Q: The target is a CxxH/CxxC protein of the BA_5709 family from Bacillaceae, and the binder is a nanobody.

Target: MKYLIDHKQKLIHKTAYAGDACRFNETPLEEREVSHSKDDIDTLIKTKGYMVCENCYHSNSFIVK

Starting nanobody: QVQLVETGGGSVQAGDSLTLSCAASERTSRIIVMGWYRQVPGKEREPVAALFMGTGRTNYADSVEGRFTISRDNAKNTMYLRMSSLKPEDTAVYYCAALALIDVDDPYLYWGQGTQVTVSS

Structure prediction before any mutation:
């Protein structure tokens, strides 16, 4: 799995699903990072307050229509 | 693992207000959406409201929009549903739900045990 880390917004995107709706292109290049490390992403979420992108993770469909 | 505890249910008259609370067992950034569902006996559980933890965005079912408000207290890891202008049709068991990441690729939906809300005409 390939992840795009937006360090400015503290968001994790999945590169396979990322698009214009994610707006990660608005974050400066030096504040964006690609990672293939699931464990590093889990650590960012657990210890550094990172969240997942609503669009990339389709969280809109899990609770309310 | 996330445990959810609902409180605040009860019996009220039409037009009254109630506030439901949902306390999560631990503070974790792994919860990405919290919300409320309700169920009338013999029918499927239906969504009521959702709060997206990353953005603070809220969604409501059409039947409750303008009457119900979902909110959170980040310090206490607690979500609230303020229900106003209650109608007999709002009578149901209300369930708190939380979508949490087991790992970054594996979301899992956790449920509370439910709290009864009864609205009499």
């Amino acid at each position: 799995m390939k992840y795009l880390i937006d360090h400015k917004q503290k968001l994790i995107h999945k590169t396979a699903y990322a698009g214009d709706a994610c707006r990660f292109n608005e974050t400066p290049l030096e504040e964006r990072e690609v990672s293939h490390s699931k464990d590093d992403i889990d650590t960012l979420i657990k210890t550094k307050g990172y969240m997942v992108c609503e669009n990339c993770y389709h969280s809109n469909s899990f609770i309310v229509k | 693992q996330v445990q959810l505890v609902e409180t605040g249910g009860g019996s009220v008259q039409a037009g009254d207000s109630l506030t439901l609370s949902c306390a999560a067992s631990e503070r974790t950034s792994r919860i990405i959406v919290m919300g409320w569902y309700r169920q009338v006996p013999g029918k499927e559980r239906e969504p009521v409201a959702a709060l997206f933890m990353g953005t603070g965005r809220t969604n409501y079912a059409d039947s409750v929009e303008g009457r119900f408000t979902i909110s959170r207290d980040n310090a206490k890891n607690t979500m609230y549903l303020r229900m106003s202008s209650l109608k007999p049709e709002d009578t149901a068991v209300y369930y708190c739900a939380a979508l949490a990441l087991i790992d970054v690729d594996d979301p899992y939906l956790y449920w509370g045990q439910g709290t009864q809300v009864t609205v009499s005409s």

Where do they meet?

A: The nanobody's CDR3 lies against the target helix carrying Lys38, Ile41, Asp42 and Ile45, and reaches Tyr3, Lys14 and Tyr57. CDR1 meets target Met51 and Val52, CDR2 meets Glu54 and Asn60, and the framework covers Phe62 to Val64. Numbering runs sequentially along each chain, without an antibody scheme. Every structure and change in binding here is computed rather than measured.

Q: What does p.Phe52Leu do in CDR2? The ring packs against target Glu54, Ser59 and Asn60.

A: Predicted binding is about the same. Leucine keeps only the Glu54 contact, so the ring's extra reach seems to add little. Phe52 stays.

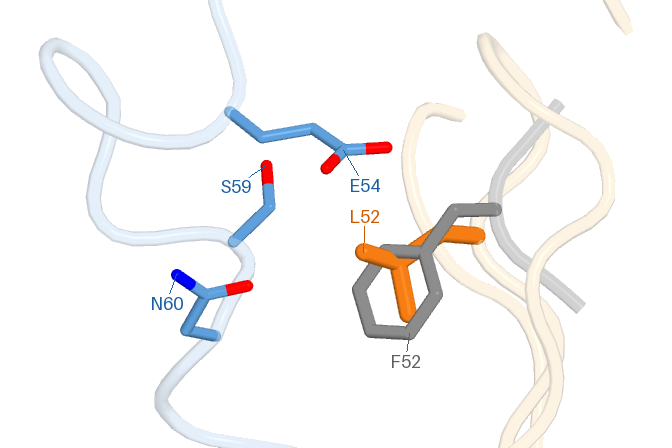
The p.Phe52Leu replacement near target Glu54, Ser59 and Asn60, with the old side chain gray, the new one orange and target residues blue. Each close-up shows one of several predicted models, with close polar atoms joined by dashes; the text goes by what most predictions agree on, which may be fewer bonds.

Q: What about p.Ser29Asn, p.Ala97Val and p.Leu109Pro together? Ser29 grazes target Ile45 and Met51, Ala97 has no lasting contact, and Leu109 brushes Phe62.

A: This mutant is predicted to bind better and becomes the working design. Asn29 hydrogen-bonds to the backbone of target Gly49 and Tyr50 and rests on Met51, Val97 meets Phe62, and Pro109 has no steady partner. The amide's longer reach may help, but the replacements cannot be separated here.

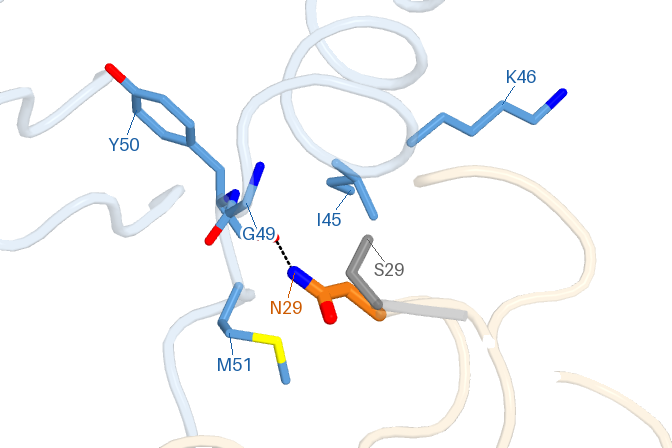
The p.Ser29Asn replacement beside target Ile45, Gly49, Tyr50 and Met51.

Q: The binder's Met53 only skims target Met51. How does p.Met53Glu fare?

A: Computed binding hardly moves, and methionine is retained. Glutamate skims Met51 too, suggesting a side chain too peripheral for its charge to matter.

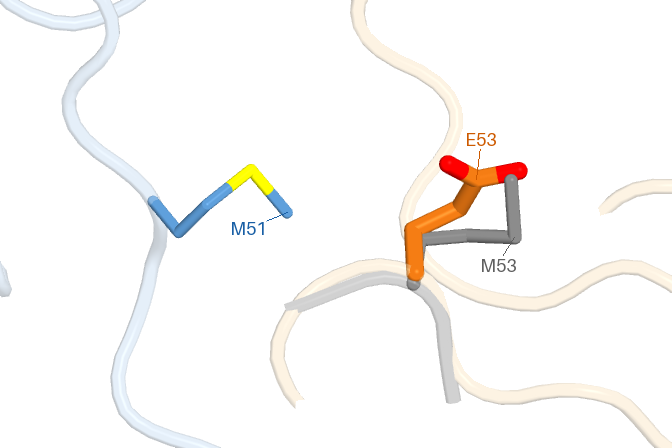
The p.Met53Glu replacement next to target Met51.

Q: Take p.Arg30Tyr, p.Asn59Leu and p.Asp105Phe. Arg30 forms a salt bridge with target Asp42 and lies against Lys46, while Asn59 brushes Asn60. Asp105 hydrogen-bonds to Tyr3 and, through backbone, Lys14, and pairs with Lys38.

A: The combination is predicted to impair binding and is dropped. No reliable pose emerges. Removing charged partners for target Asp42 and Lys38 is a plausible cause.

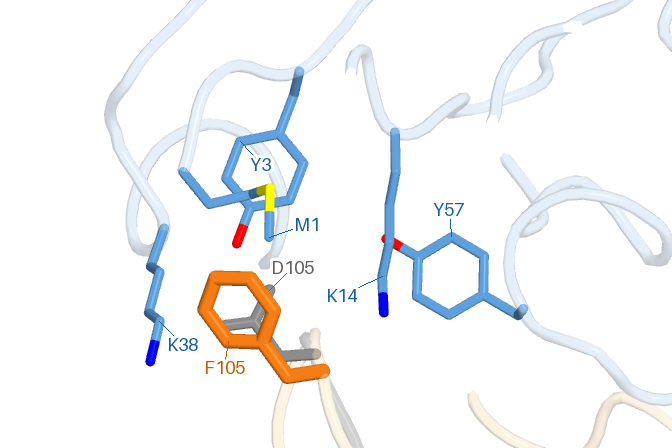
The p.Asp105Phe replacement among target Tyr3, Lys14, Lys38 and Tyr57.

Q: And p.Ile31Leu with p.Asp105Tyr? Ile31 grazes target Met51, and Asp105 has those same polar contacts.

A: The pair comes out far behind in the prediction, with no trustworthy placement, and is discarded. Tyrosine is bulky and cannot form a salt bridge with target Lys38, making it the likelier culprit, though Leu31 may contribute.

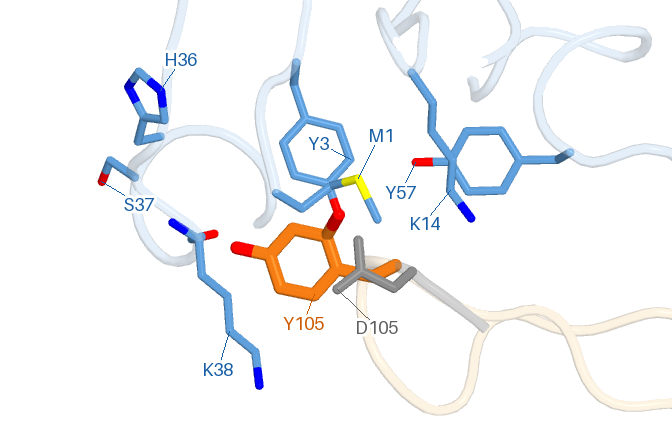
The p.Asp105Tyr replacement near target Tyr3, Lys14 and Lys38.

Q: What happens with p.Gly35Asp, p.Asp103Tyr and p.Asp105Asn? Gly35 has no steady target contact, and both aspartates pair with target Lys38.

A: Computed binding goes down sharply, so none is kept. The pose is too uncertain to read. Target Lys38 loses both acidic partners, and a new charge at binder position 35 could also disturb the nanobody's fold.

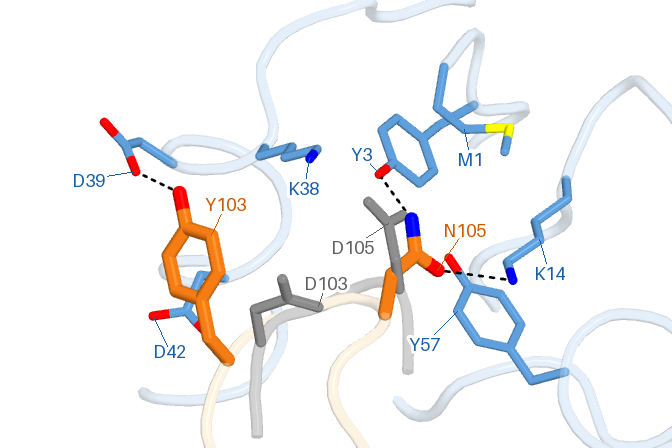
The p.Asp105Asn and p.Asp103Tyr replacements around target Tyr3, Lys14, Lys38 and Asp42.

Q: Consider p.Ala50Val, p.Gly54Leu and p.Leu101Phe. Ala50 sits on target Ile63, Gly54 grazes Met51, and Leu101 lies against Val52 and Tyr57.

A: This mutant is predicted to bind much worse and is set aside. Every side chain grows, so crowding is conceivable, but without a dependable pose it cannot be located.

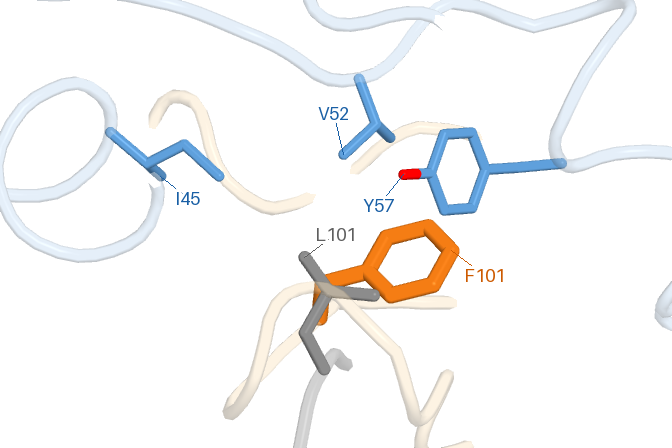
The p.Leu101Phe replacement by target Ile45, Val52 and Tyr57.

Q: Val97 rests on target Phe62. What does reverting it with p.Val97Ala do?

A: The prediction is essentially level, and valine stays. Alanine also reaches Phe62, so valine probably does not explain the earlier gain by itself. The binder's Asn29 loses its bonds to Gly49 and Tyr50 here, which casts doubt on their importance too.

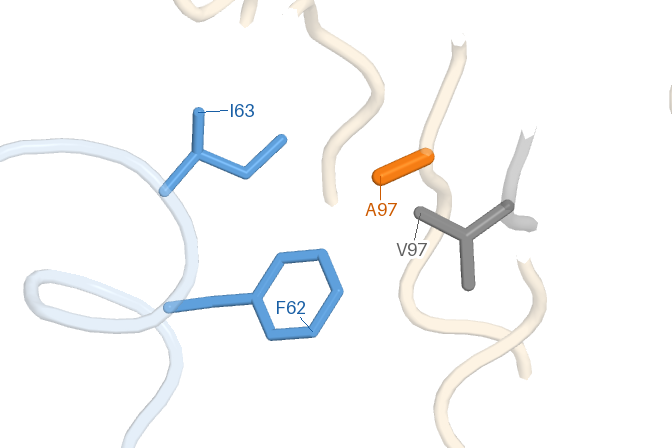
The p.Val97Ala replacement beside target Phe62 and Ile63.

Q: How about p.Val33Met, p.Asn59Tyr and p.Val104Asp? Val33 touches target Phe62, and Asn59 brushes Asn60. Val104 nestles among Tyr3, Lys38, Ile41 and Asp42, with a backbone hydrogen bond to Tyr57.

A: The mutant underperforms in silico and is dropped. Met33 adds target Ile63, and Tyr59 covers Ile63 and Val64, but Asp104 merely grazes Lys38. A carboxylate probably suits neither the nonpolar Ile41 nor the like-charged Asp42.

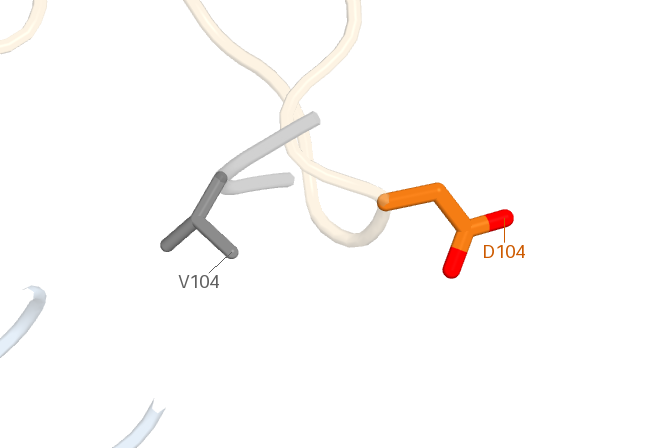
The p.Val104Asp replacement, with the old binder laid onto the new pose and no target residue near enough to draw.

Q: And p.Asn59Gly alone, removing that light touch on target Asn60?

A: It makes no appreciable difference to predicted binding, so Asn59 remains. Glycine just brushes target Val64, and this side chain appears dispensable.

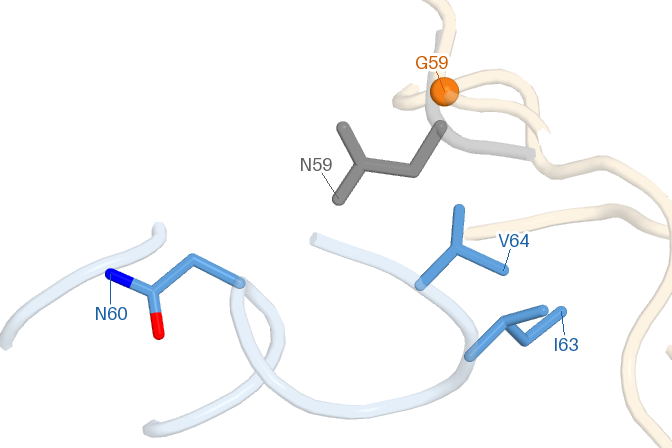
The p.Asn59Gly replacement near target Asn60, Ile63 and Val64.

Q: What of p.Val97His with p.Val104Ile? Val97 lies on target Phe62, and Val104 occupies the pocket by Ile41.

A: Computed binding goes down, and both valines stay. His97 still meets Phe62, while Ile104 keeps the Tyr57 bond and trades target Asp42 for Ile45. The binder's Asn29 loses its loop bonds, but that also happens in level mutants, so the contacts offer no clear explanation.

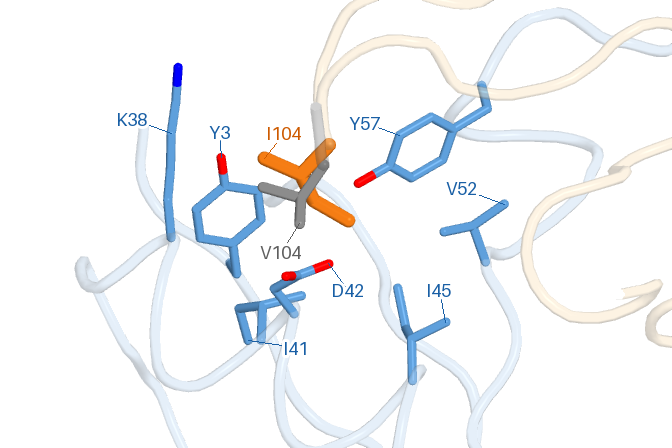
The p.Val104Ile replacement among target Tyr3, Lys38, Ile41, Asp42, Ile45 and Tyr57.

Q: At the same two sites, what about p.Val97Ser and p.Val104Trp?

A: They are predicted to impair binding severely and are rejected. No credible pose forms. Since position 97 tolerates the small alanine, tryptophan overfilling the pocket is the more natural suspect.

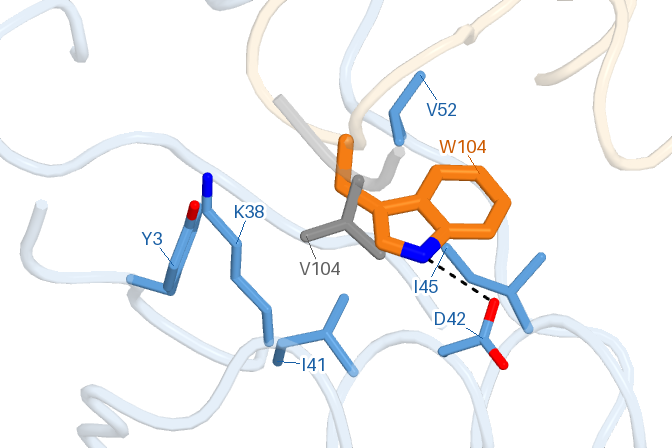
The p.Val104Trp replacement by target Tyr3, Lys38, Ile41 and Asp42.

Q: Take p.Asn29Asp, p.Phe52Tyr and p.Val104Lys. Asn29 bonds to the target's Gly49 and Tyr50 backbone, Phe52 covers Glu54, Ser59 and Asn60, and Val104 sits in its pocket.

A: This mutant falls far behind in the prediction, lacks a reliable pose and is dropped. Lysine may fit poorly beside target Ile41 and Lys38, and aspartate cannot donate hydrogen bonds as asparagine does. The hydroxyl of Tyr52 cannot be judged separately.

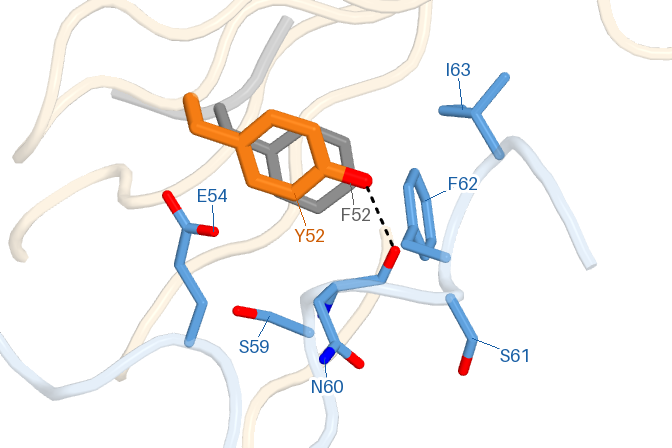
The p.Phe52Tyr replacement near target Glu54, Ser59, Asn60 and Phe62.

Q: What do p.Gly54Val and p.Thr55Ser do? Gly54 skims target Met51, and Thr55 hydrogen-bonds to target Glu54.

A: The pair outperforms the working design in silico and takes its place. Val54 packs against target Leu11, Met51 and Glu54. Both new residues make backbone hydrogen bonds with Glu54, and Ser55 preserves the side-chain bond. Valine plausibly covers nonpolar surface that glycine leaves bare, although serine may share the credit.

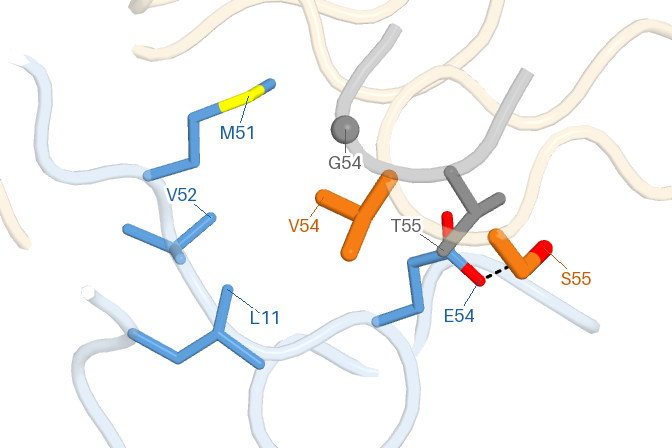
The p.Gly54Val and p.Thr55Ser replacements against target Leu11, Met51, Val52 and Glu54.

Q: Asn29 now bonds to the backbone of target Ile45, and Ser55 holds Glu54. What if p.Asn29Ser and p.Ser55Thr restore the originals?

A: The mutant is predicted to bind worse, so Asn29 and Ser55 stay. Ser29 only brushes target Ile45, Tyr50 and Met51. Thr55 keeps its bonds, but neighbouring Val54 loses its backbone bond to Glu54. Either reversion could be responsible.

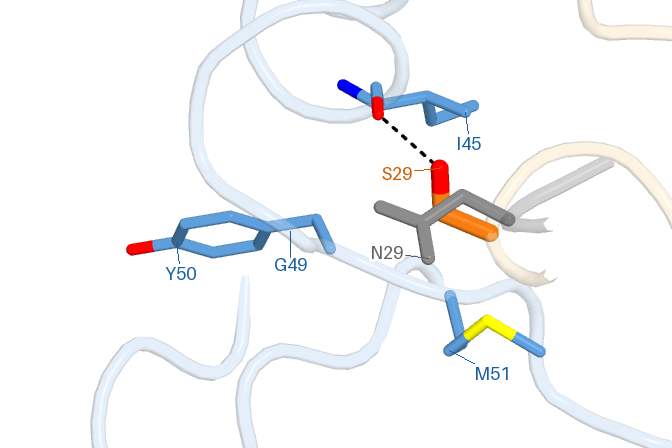
The p.Asn29Ser replacement beside target Ile45, Gly49, Tyr50 and Met51.

Q: How do p.Leu99Asn, p.Val104Ser and p.Asp105Asn fare? Leu99 lies on target Ser59 and Phe62, Val104 on Lys38, Ile41 and Asp42, and Asp105 engages Tyr3, Lys14 and Lys38.

A: They come out behind in the prediction and are not kept. Asn99 hydrogen-bonds to target Ser59 but leaves Phe62, and Ser104 bonds to Tyr3 and Asp42 while still touching Ile41. Asn105 retains its hydrogen bonds without the salt bridge. New polar contacts apparently fail to repay the lost nonpolar packing and charge.

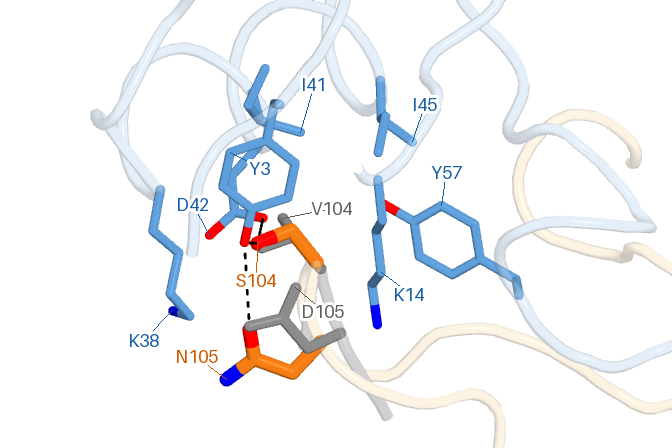
The p.Val104Ser and p.Asp105Asn replacements among target Tyr3, Lys14, Lys38, Ile41 and Asp42.

Q: Pro107 in CDR3 grazes target Tyr57. What does p.Pro107Leu do?

A: Computed binding goes up, and this becomes the working design. Leu107 packs on the Tyr57 ring, and the binder's Leu101 gains target Ile45, although Asp103 loses its salt bridge with Lys38. The gain belongs to this replacement, probably through leucine's longer nonpolar reach or a freer loop backbone.

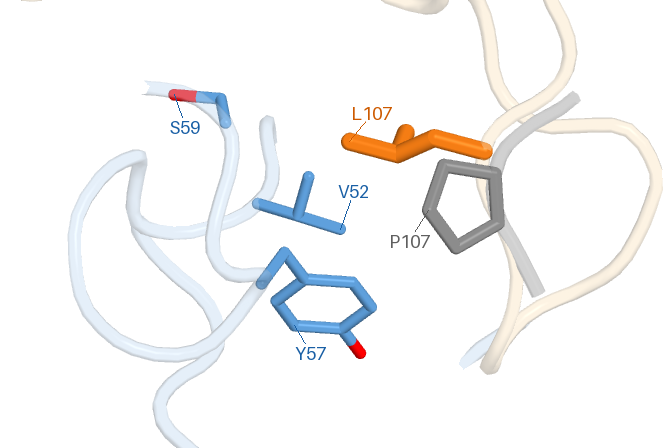
The p.Pro107Leu replacement near target Val52, Tyr57 and Ser59.

Q: And p.Arg30Trp with p.Leu99Trp? Arg30 now only brushes target Asp42, Ile45 and Lys46, while Leu99 covers Ser59 and Phe62.

A: The mutant underperforms badly in silico and is discarded. Trp30 finds no steady partner, and Trp99 keeps only Phe62. Elsewhere, the binder's Val54 loses target Leu11 and Ile32 loses Glu54, suggesting that the added bulk shifts the interface.

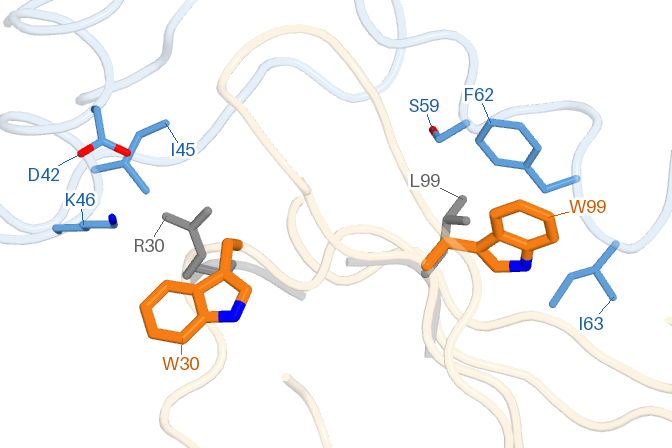
The p.Leu99Trp and p.Arg30Trp replacements with target Asp42, Lys46, Ser59 and Phe62.

Q: Which design is best overall?

A: The one carrying p.Ser29Asn, p.Gly54Val, p.Thr55Ser, p.Ala97Val, p.Pro107Leu and p.Leu109Pro. It is predicted to bind far better than the starting nanobody, with moderate confidence in the modelled interface.

Final nanobody: QVQLVETGGGSVQAGDSLTLSCAASERTNRIIVMGWYRQVPGKEREPVAALFMVSGRTNYADSVEGRFTISRDNAKNTMYLRMSSLKPEDTAVYYCVALALIDVDDLYPYWGQGTQVTVSS

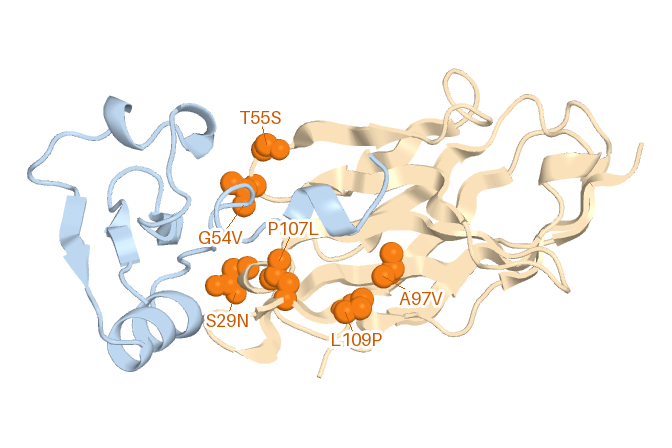
The final complex, with the target pale blue, the binder pale orange and side chains differing from the start as orange spheres.

Q: What does this target want from a binder?

A: The predictions favor a compact nonpolar valine at binder position 104, against target Ile41, and aspartate at 105, facing Tyr3, Lys14 and Lys38. Every mutant altering either loses ground, although each carries other replacements too. The clearest single preference is leucine at 107, on target Tyr57. Leucines at 99 and 101 cover target Phe62 and the Ile45 and Val52 patch, while framework Tyr37 lies on Ile63.

In CDR2, the predictions favor Val54 with Ser55, combining packing on target Leu11 and Met51 with hydrogen bonds to Glu54. Asn29 in CDR1 plausibly helps by reaching target backbone. Binder positions 52, 53, 59 and 97 each tolerate the single replacement tried.

The models suggest avoiding charge or bulk at 104, loss of the acid at 105, and large rings at 30, 99 or 101, though these cautions all come from combined replacements.